Substitutions in a nanobody directed at a DUF1330 domain-containing protein

An alanine near the end of a helix was the most distinctive residue of the site on the target, a DUF1330 domain-containing protein. Small as it was, it met two of the binder's aromatic rings and also offered its backbone for hydrogen bonding. All structures and binding outcomes were computed from modelled interfaces, and none was measured.

The target sequence was: MPAYLYGNIEVTRPDLYEEYRREVPALIAAHGGRYLVRGGAVSVLEGSGVPQRQVILEFPDMAHLQAFYTSPDYQRLVKIRQSASTGTLLAIEGC

The starting nanobody (VHH) sequence was: EVQLVESGGGLVKPGGSLRLSCAASGFIFSRYNGFWFRQAPGKEREFVSAILEDGSIYYADSVKGRFTISRDNAKNSLYLQMNSLRAEDTAVYYCVTNRPLRRRYLRYWGQGTLVTVSS

Here is the predicted structure of the unmutated complex.
Amino acid sequence: MPAYLYGNIEVTRPDLYEEYRREVPALIAAHGGRYLVRGGAVSVLEGSGVPQRQVILEFPDMAHLQAFYTSPDYQRLVKIRQSASTGTLLAIEGC
Amino acid sequence: EVQLVESGGGLVKPGGSLRLSCAASGFIFSRYNGFWFRQAPGKEREFVSAILEDGSIYYADSVKGRFTISRDNAKNSLYLQMNSLRAEDTAVYYCVTNRPLRRRYLRYWGQGTLVTVSS
Repeated sequence: MPAYLYGNIEVTRPDLYEEYRREVPALIAAHGGRYLVRGGAVSVLEGSGVPQRQVILEFPDMAHLQAFYTSPDYQRLVKIRQSASTGTLLAIEGC
Repeated sequence: EVQLVESGGGLVKPGGSLRLSCAASGFIFSRYNGFWFRQAPGKEREFVSAILEDGSIYYADSVKGRFTISRDNAKNSLYLQMNSLRAEDTAVYYCVTNRPLRRRYLRYWGQGTLVTVSS
């Protein structure tokens, strides 16, 4: 069953966040992942939420997603992401 | 059968250059993601560089500007040109490949080639 990493992110330091954005795609690919959504335009169809940066990654399964998230290379980038943004990351099992 | 065979490692002085090669067989390399990882003694493996199936190229900050990854489709090979080598680059270098997203994740590793940067 595929797994999805969902991110709802408010970028607070764009210059630092760009460093993260530039480096993370290779690590995602190294763990078999791919982007489905990478900061695409958001249209609110219902509700009153304020659009933030949306990221959706697809991985082969939850084990690959977890291996990516916990990898030493990605954990170094987590520190950069957290210094440059706020938000929520979720690991979601697919069908 | 997928095989990855690295070559080109060796002893080099600081500031020198080496070119690593990774010969692939059992698949068309240009349709796969290609990676270089390295592992220094007593450390975990770390990402060095990638060339993805769509042609995108990435480098770790520690090697950016000094290393160049490339692919030769005619020879079904992946390369890493390493310039301005430093002692910190001493490691076993691994060629790694996978396909973009698959249910059964297949990641193939070579056996590695040793690079030693020393006076």

Numbering ran sequentially along each chain, following no antibody convention, which made that alanine Ala30. Each candidate carried a substitution in the template, the best binder obtained up to that point.

(1) L52Y left the binder's predicted hold on the target looser than the template's. Leu52, in CDR2, had rested against target Ala29, whereas the tyrosine variant could not be placed with confidence. The ring may have been too large for a spot that leucine fitted.

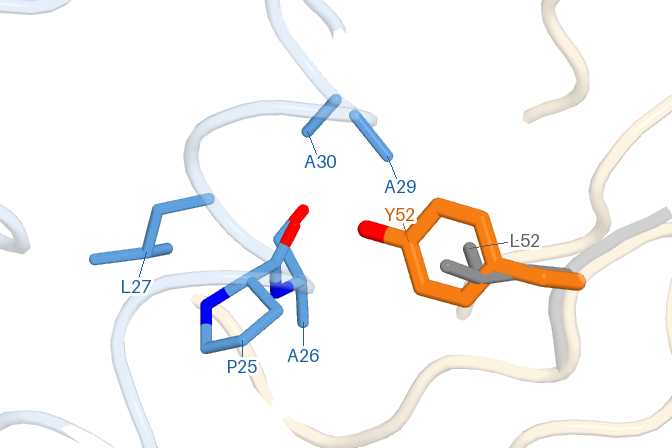
L52Y laid onto the template's pose, with the old side chain in gray, the new one in orange, and target residues including Ala26, Ala29 and Ala30 in blue. Each close-up shows one of several predicted models, with close polar atoms joined by dashes; the text counts only contacts that most of the models share.

(2) When Y58I was made, predicted binding fell steeply. Tyr58 of CDR2 had covered Pro25 and Ala26 on the target helix, and no reliable arrangement emerged with isoleucine. Lost ring packing may have mattered in this particular template, but the contacts did not establish the cause.

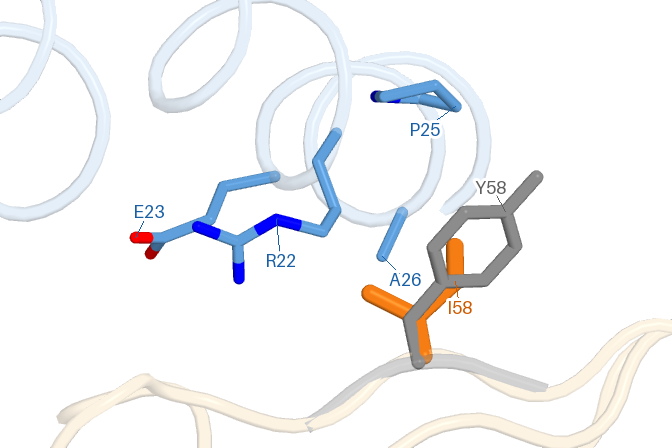
Y58I laid onto the template's pose, beside target Arg22, Glu23, Pro25 and Ala26.

(3) F35A was computed to be strongly unfavorable for binding. Phe35, in CDR1, had lain over target Ala29 and Ala30, and the alanine variant found no well-defined position. Because those target residues offered only methyl side chains, the binder probably had to supply the bulk.

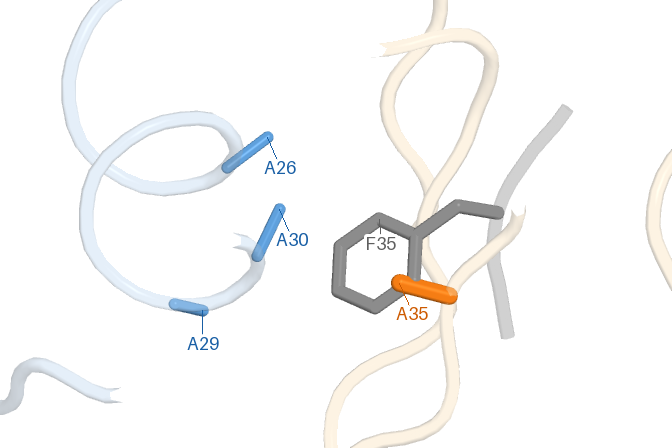
F35A with target Ala26, Ala29 and Ala30.

(4) Computationally, the binder carrying L101S bound comparably to the template. Leu101 of CDR3 had touched target Arg34, Glu58, Phe59 and Pro60, while serine kept no persistent contact. The leucine's packing therefore seemed to contribute little, however extensive it looked. The substitution was not carried forward.

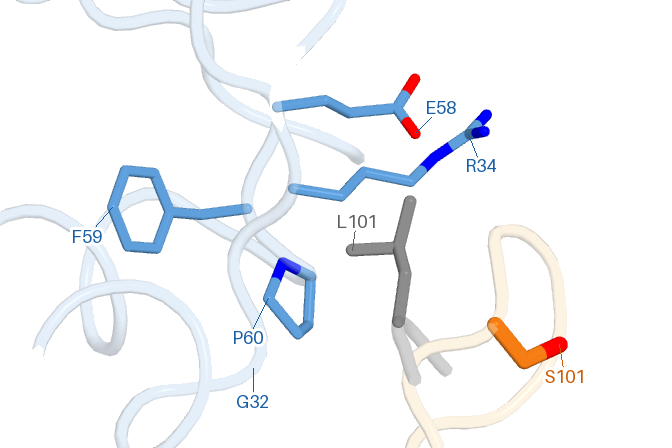
L101S near target Arg34, Glu58, Phe59 and Pro60.

(5) With Y105S, engagement of the target was expected to be impaired. Tyr105, in CDR3, had hydrogen-bonded to the backbone of target Ala30 and nestled against His31, Gly32, Pro60 and His64. Placement became uncertain with serine, which presumably was too short to span that patch.

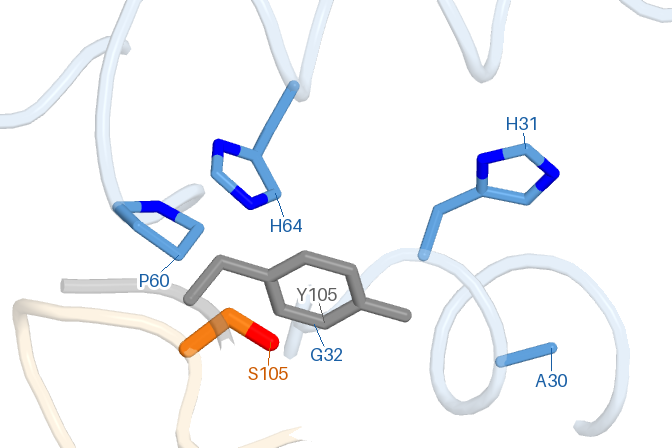
Y105S among target Ala30, His31, Gly32, Pro60 and His64.

(6) L52I was predicted to bind far more loosely than the template. The binder's Leu52 had contacted target Ala29, but its isomer gave no dependable complex. Taken with the tyrosine result, this suggested that shape mattered here, since isoleucine is equally large but branches nearer the backbone.

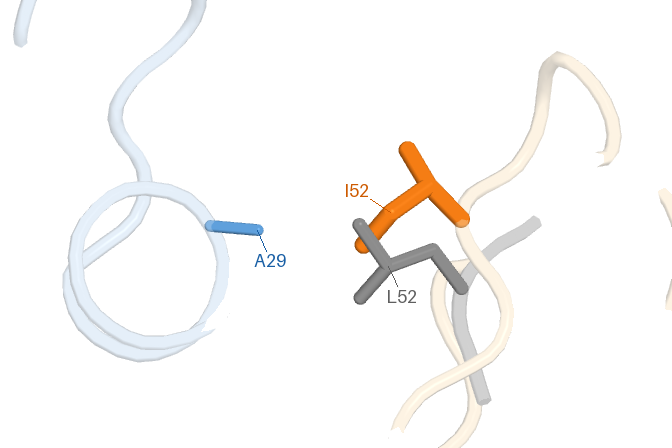
L52I beside target Ala29.

(7) N98Y left the modelled grip on the target much weaker. Asn98 of CDR3 had formed hydrogen bonds to the backbone of target Ala29 and Ala30, and the variant lacked a convincing binding mode. A compact amide suits the exposed carbonyls at a helix end, and tyrosine probably could not reproduce that geometry.

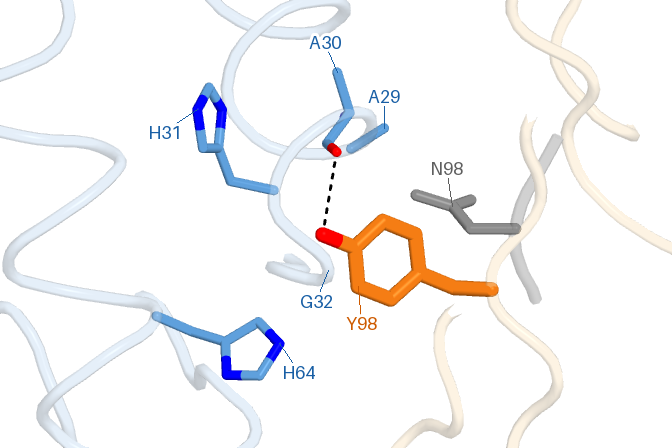
N98Y with target Ala29, Ala30, His31, Gly32 and His64.

(8) When P100R was introduced, predicted binding rose sharply. Pro100, in CDR3, had made no lasting contact. Arginine formed a salt bridge with target Glu58, lay against that residue and Pro60, and hydrogen-bonded to the Gly32 backbone, as the binder's Tyr105 now also did. These gains apparently outweighed the nearby positive charge of target Arg34. This candidate became the template.

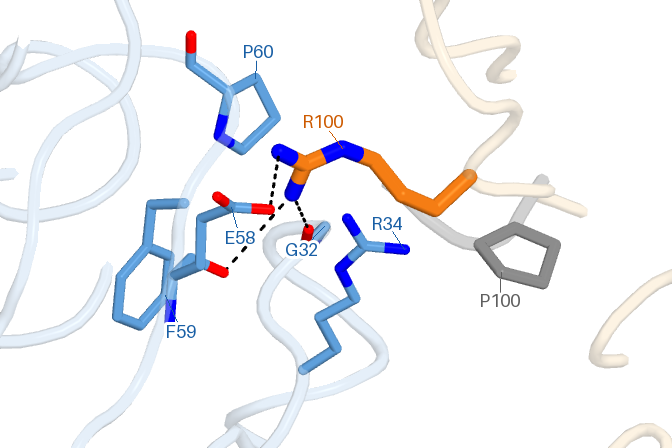
P100R near target Gly32, Arg34, Glu58 and Pro60.

(9) Y105R was highly unfavorable in the predictions. The binder's Tyr105 had bonded to the backbone of target Gly32 and pressed against Gly32, Pro60 and His64, whereas arginine yielded no trustworthy placement. A flexible, charged chain was probably a poor replacement for a flat ring on this surface.

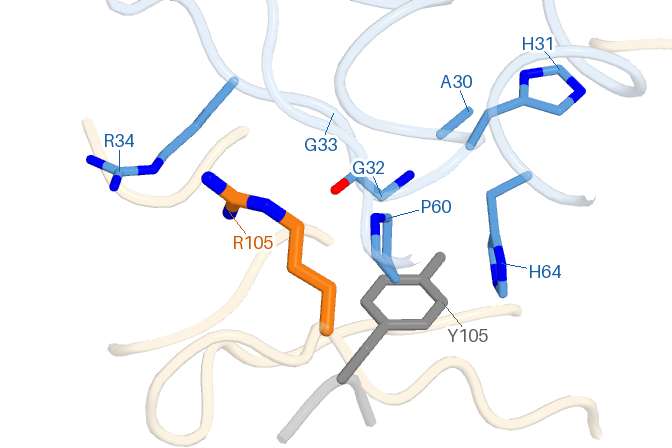
Y105R with target His31, Gly32, Arg34, Pro60 and His64.

(10) Computationally, the candidate carrying F35M bound much less favorably than the template. Methionine retained the contact with target Ala30 but lost Ala29. In the binder's framework, Phe47 exchanged target Ala26 for Ala30, Glu44 left target Pro72, and Asp61 traded its proximity to target Glu23 for contact with Arg76. The ring thus appeared to help seat the wider interface.

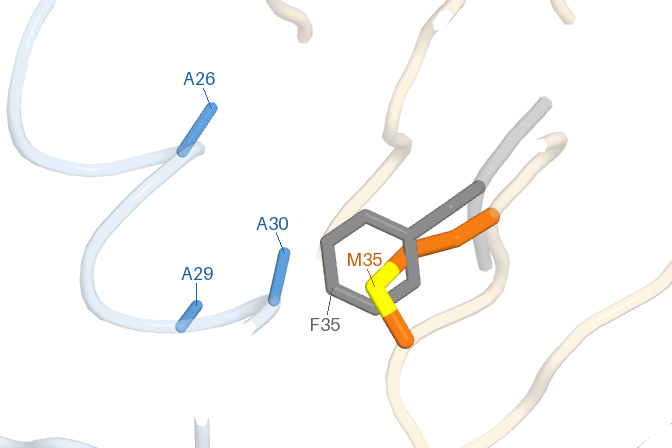
F35M beside target Ala26, Ala29 and Ala30.

(11) Once the binder took on Y58V, its predicted engagement was impaired. Valine touched target Glu23 and Ala26, where tyrosine had covered Pro25 and Ala26. The binder's Tyr105 regained its bond to the target's Ala30 backbone, but Leu52 lost target Ala29, Lys64 its salt bridge to target Glu23, and Arg100 its packing against target Glu58. These scattered losses may together have explained the decline.

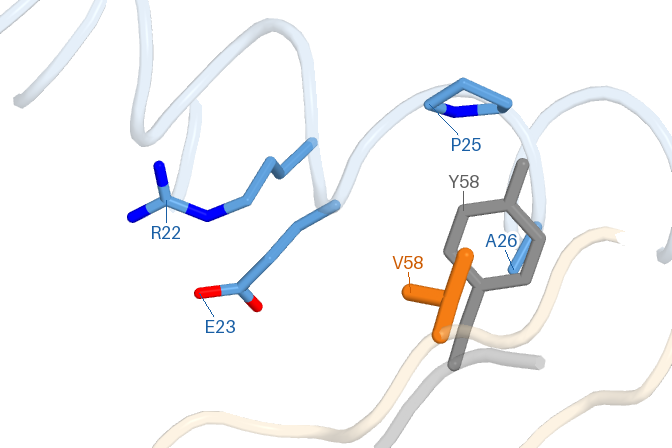
Y58V with target Arg22, Glu23, Pro25 and Ala26.

(12) Y105F was modelled as binding more tightly than the template. Removing the hydroxyl cost the hydrogen bond to target Gly32, yet the ring stayed against Gly32, Pro60 and His64 and added His31. The binder's Arg100 ceased packing against target Glu58 but kept the salt bridge. The patch seemed to reward ring fit more than the polar contact, and this candidate, which retained P100R, became the template.

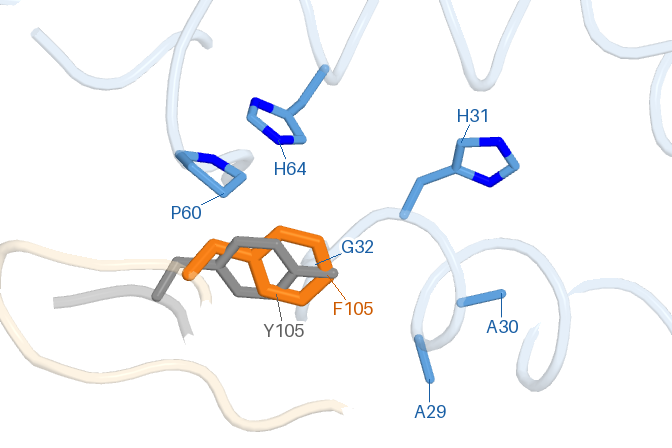
Y105F among target His31, Gly32, Pro60 and His64.

(13) R100D left the computed hold far looser. The binder's Arg100 had paired with target Glu58, bonded to the backbones of Gly32 and Glu58, and leaned on Pro60. Aspartate merely grazed target Gly32 and Arg34. It probably lacked both the reach and the charge to engage Glu58, and the neighbouring target arginine did not compensate.

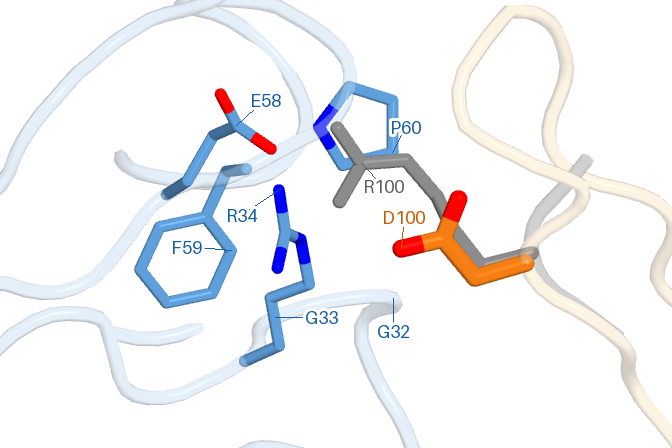
R100D near target Gly32, Arg34, Glu58 and Pro60.

(14) When N33G was made, predicted binding dropped greatly. Asn33 of CDR1 had only brushed target Ala29, yet the glycine variant had no secure placement. So faint a contact did not explain the result, although added loop flexibility was one possibility.

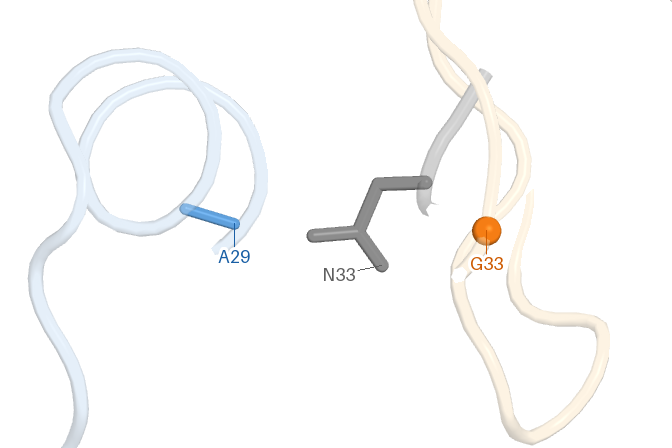
N33G beside target Ala29.

(15) Y58R was predicted to be very unfavorable. In place of tyrosine's packing over target Pro25 and Ala26, arginine formed a salt bridge with target Asp15, close to the like charge of Arg13, and the binder sat differently on the target. The new ion pair belonged to another binding mode and apparently did not make up for the one abandoned.

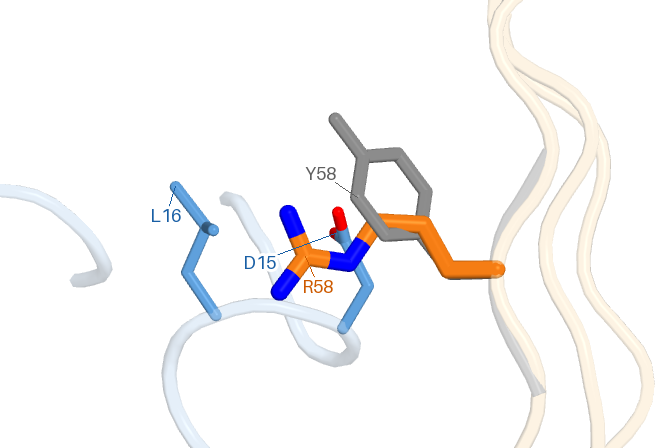
Y58R with target Asp15 and Leu16, the earlier binder laid onto the new pose.

(16) In the computation, the binder carrying N33V bound far less well than the template. The asparagine's glancing contact with target Ala29 again offered little explanation, and the variant could not be positioned reliably. Since both glycine and valine fared badly, asparagine may have supported the binder's own loop conformation.

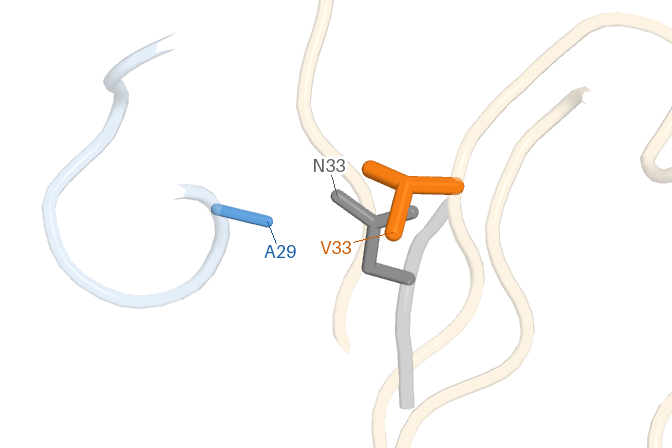
N33V beside target Ala29.

(17) With F35R, engagement was expected to be severely impaired. The binder's Phe35 had covered target Ala29 and Ala30, and no credible complex formed with arginine. The two alanines offered no countercharge, and the result agreed with the preference for a nonpolar ring inferred from alanine and methionine.

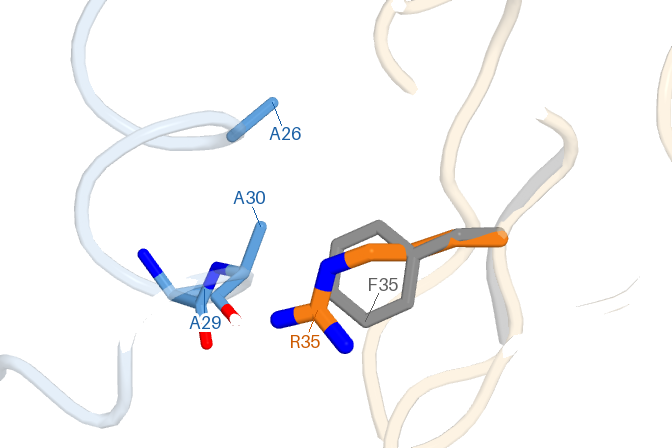
F35R laid onto the template's pose, with target Ala26, Ala29 and Ala30.

(18) Y58I, made this time in the current template, was predicted to be essentially indistinguishable from it. Isoleucine preserved the contacts with target Pro25 and Ala26 and added Glu23, which the binder's Phe47 also reached. The same substitution had been very costly in candidate 2, so the altered CDR3 may have anchored the binder enough to tolerate it. Tyrosine was retained.

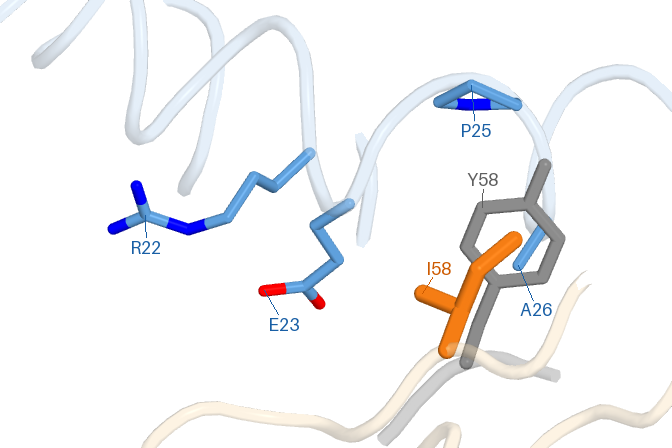
Y58I near target Arg22, Glu23, Pro25 and Ala26.

The best design overall was candidate 12, which carried P100R + Y105F and was predicted, with a confidently modelled interface, to bind far better than the starting nanobody.

Its sequence was: EVQLVESGGGLVKPGGSLRLSCAASGFIFSRYNGFWFRQAPGKEREFVSAILEDGSIYYADSVKGRFTISRDNAKNSLYLQMNSLRAEDTAVYYCVTNRRLRRRFLRYWGQGTLVTVSS

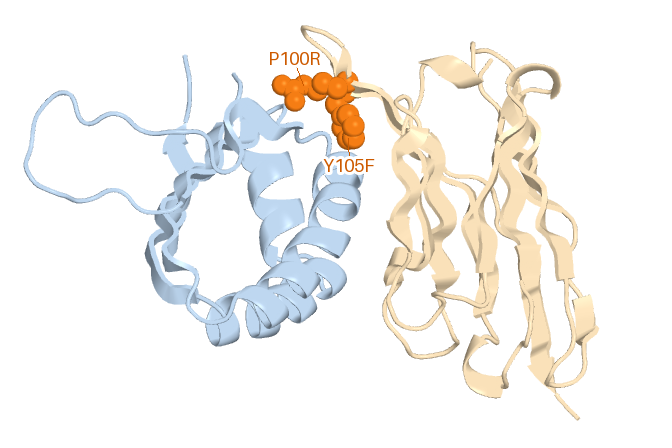
The whole final complex, with the target in pale blue, the binder in pale orange and the side chains of P100R + Y105F as orange spheres.

Taken together, the predictions favored a binder that covered the target's alanine-rich helix with closely fitting nonpolar side chains: phenylalanine at binder position 35, leucine at 52 and tyrosine at 58, where isoleucine served only alongside the altered CDR3. Framework Phe37 and Phe47 met the same helix but were never varied. Within CDR3, the predictions favored a small amide at 98 for the helix backbone, a long cation at 100 for target Glu58, and an aromatic ring at 105, preferably phenylalanine, for the patch around target Gly32 and Pro60. Binder position 101 tolerated serine despite the lost contacts.

The changes they disfavored were replacing the binder's Asn33, removing the ring at 35 or 105, reshaping the side chain at 52, and introducing valine or arginine at 58, a bulky ring at 98 or a negative charge at 100.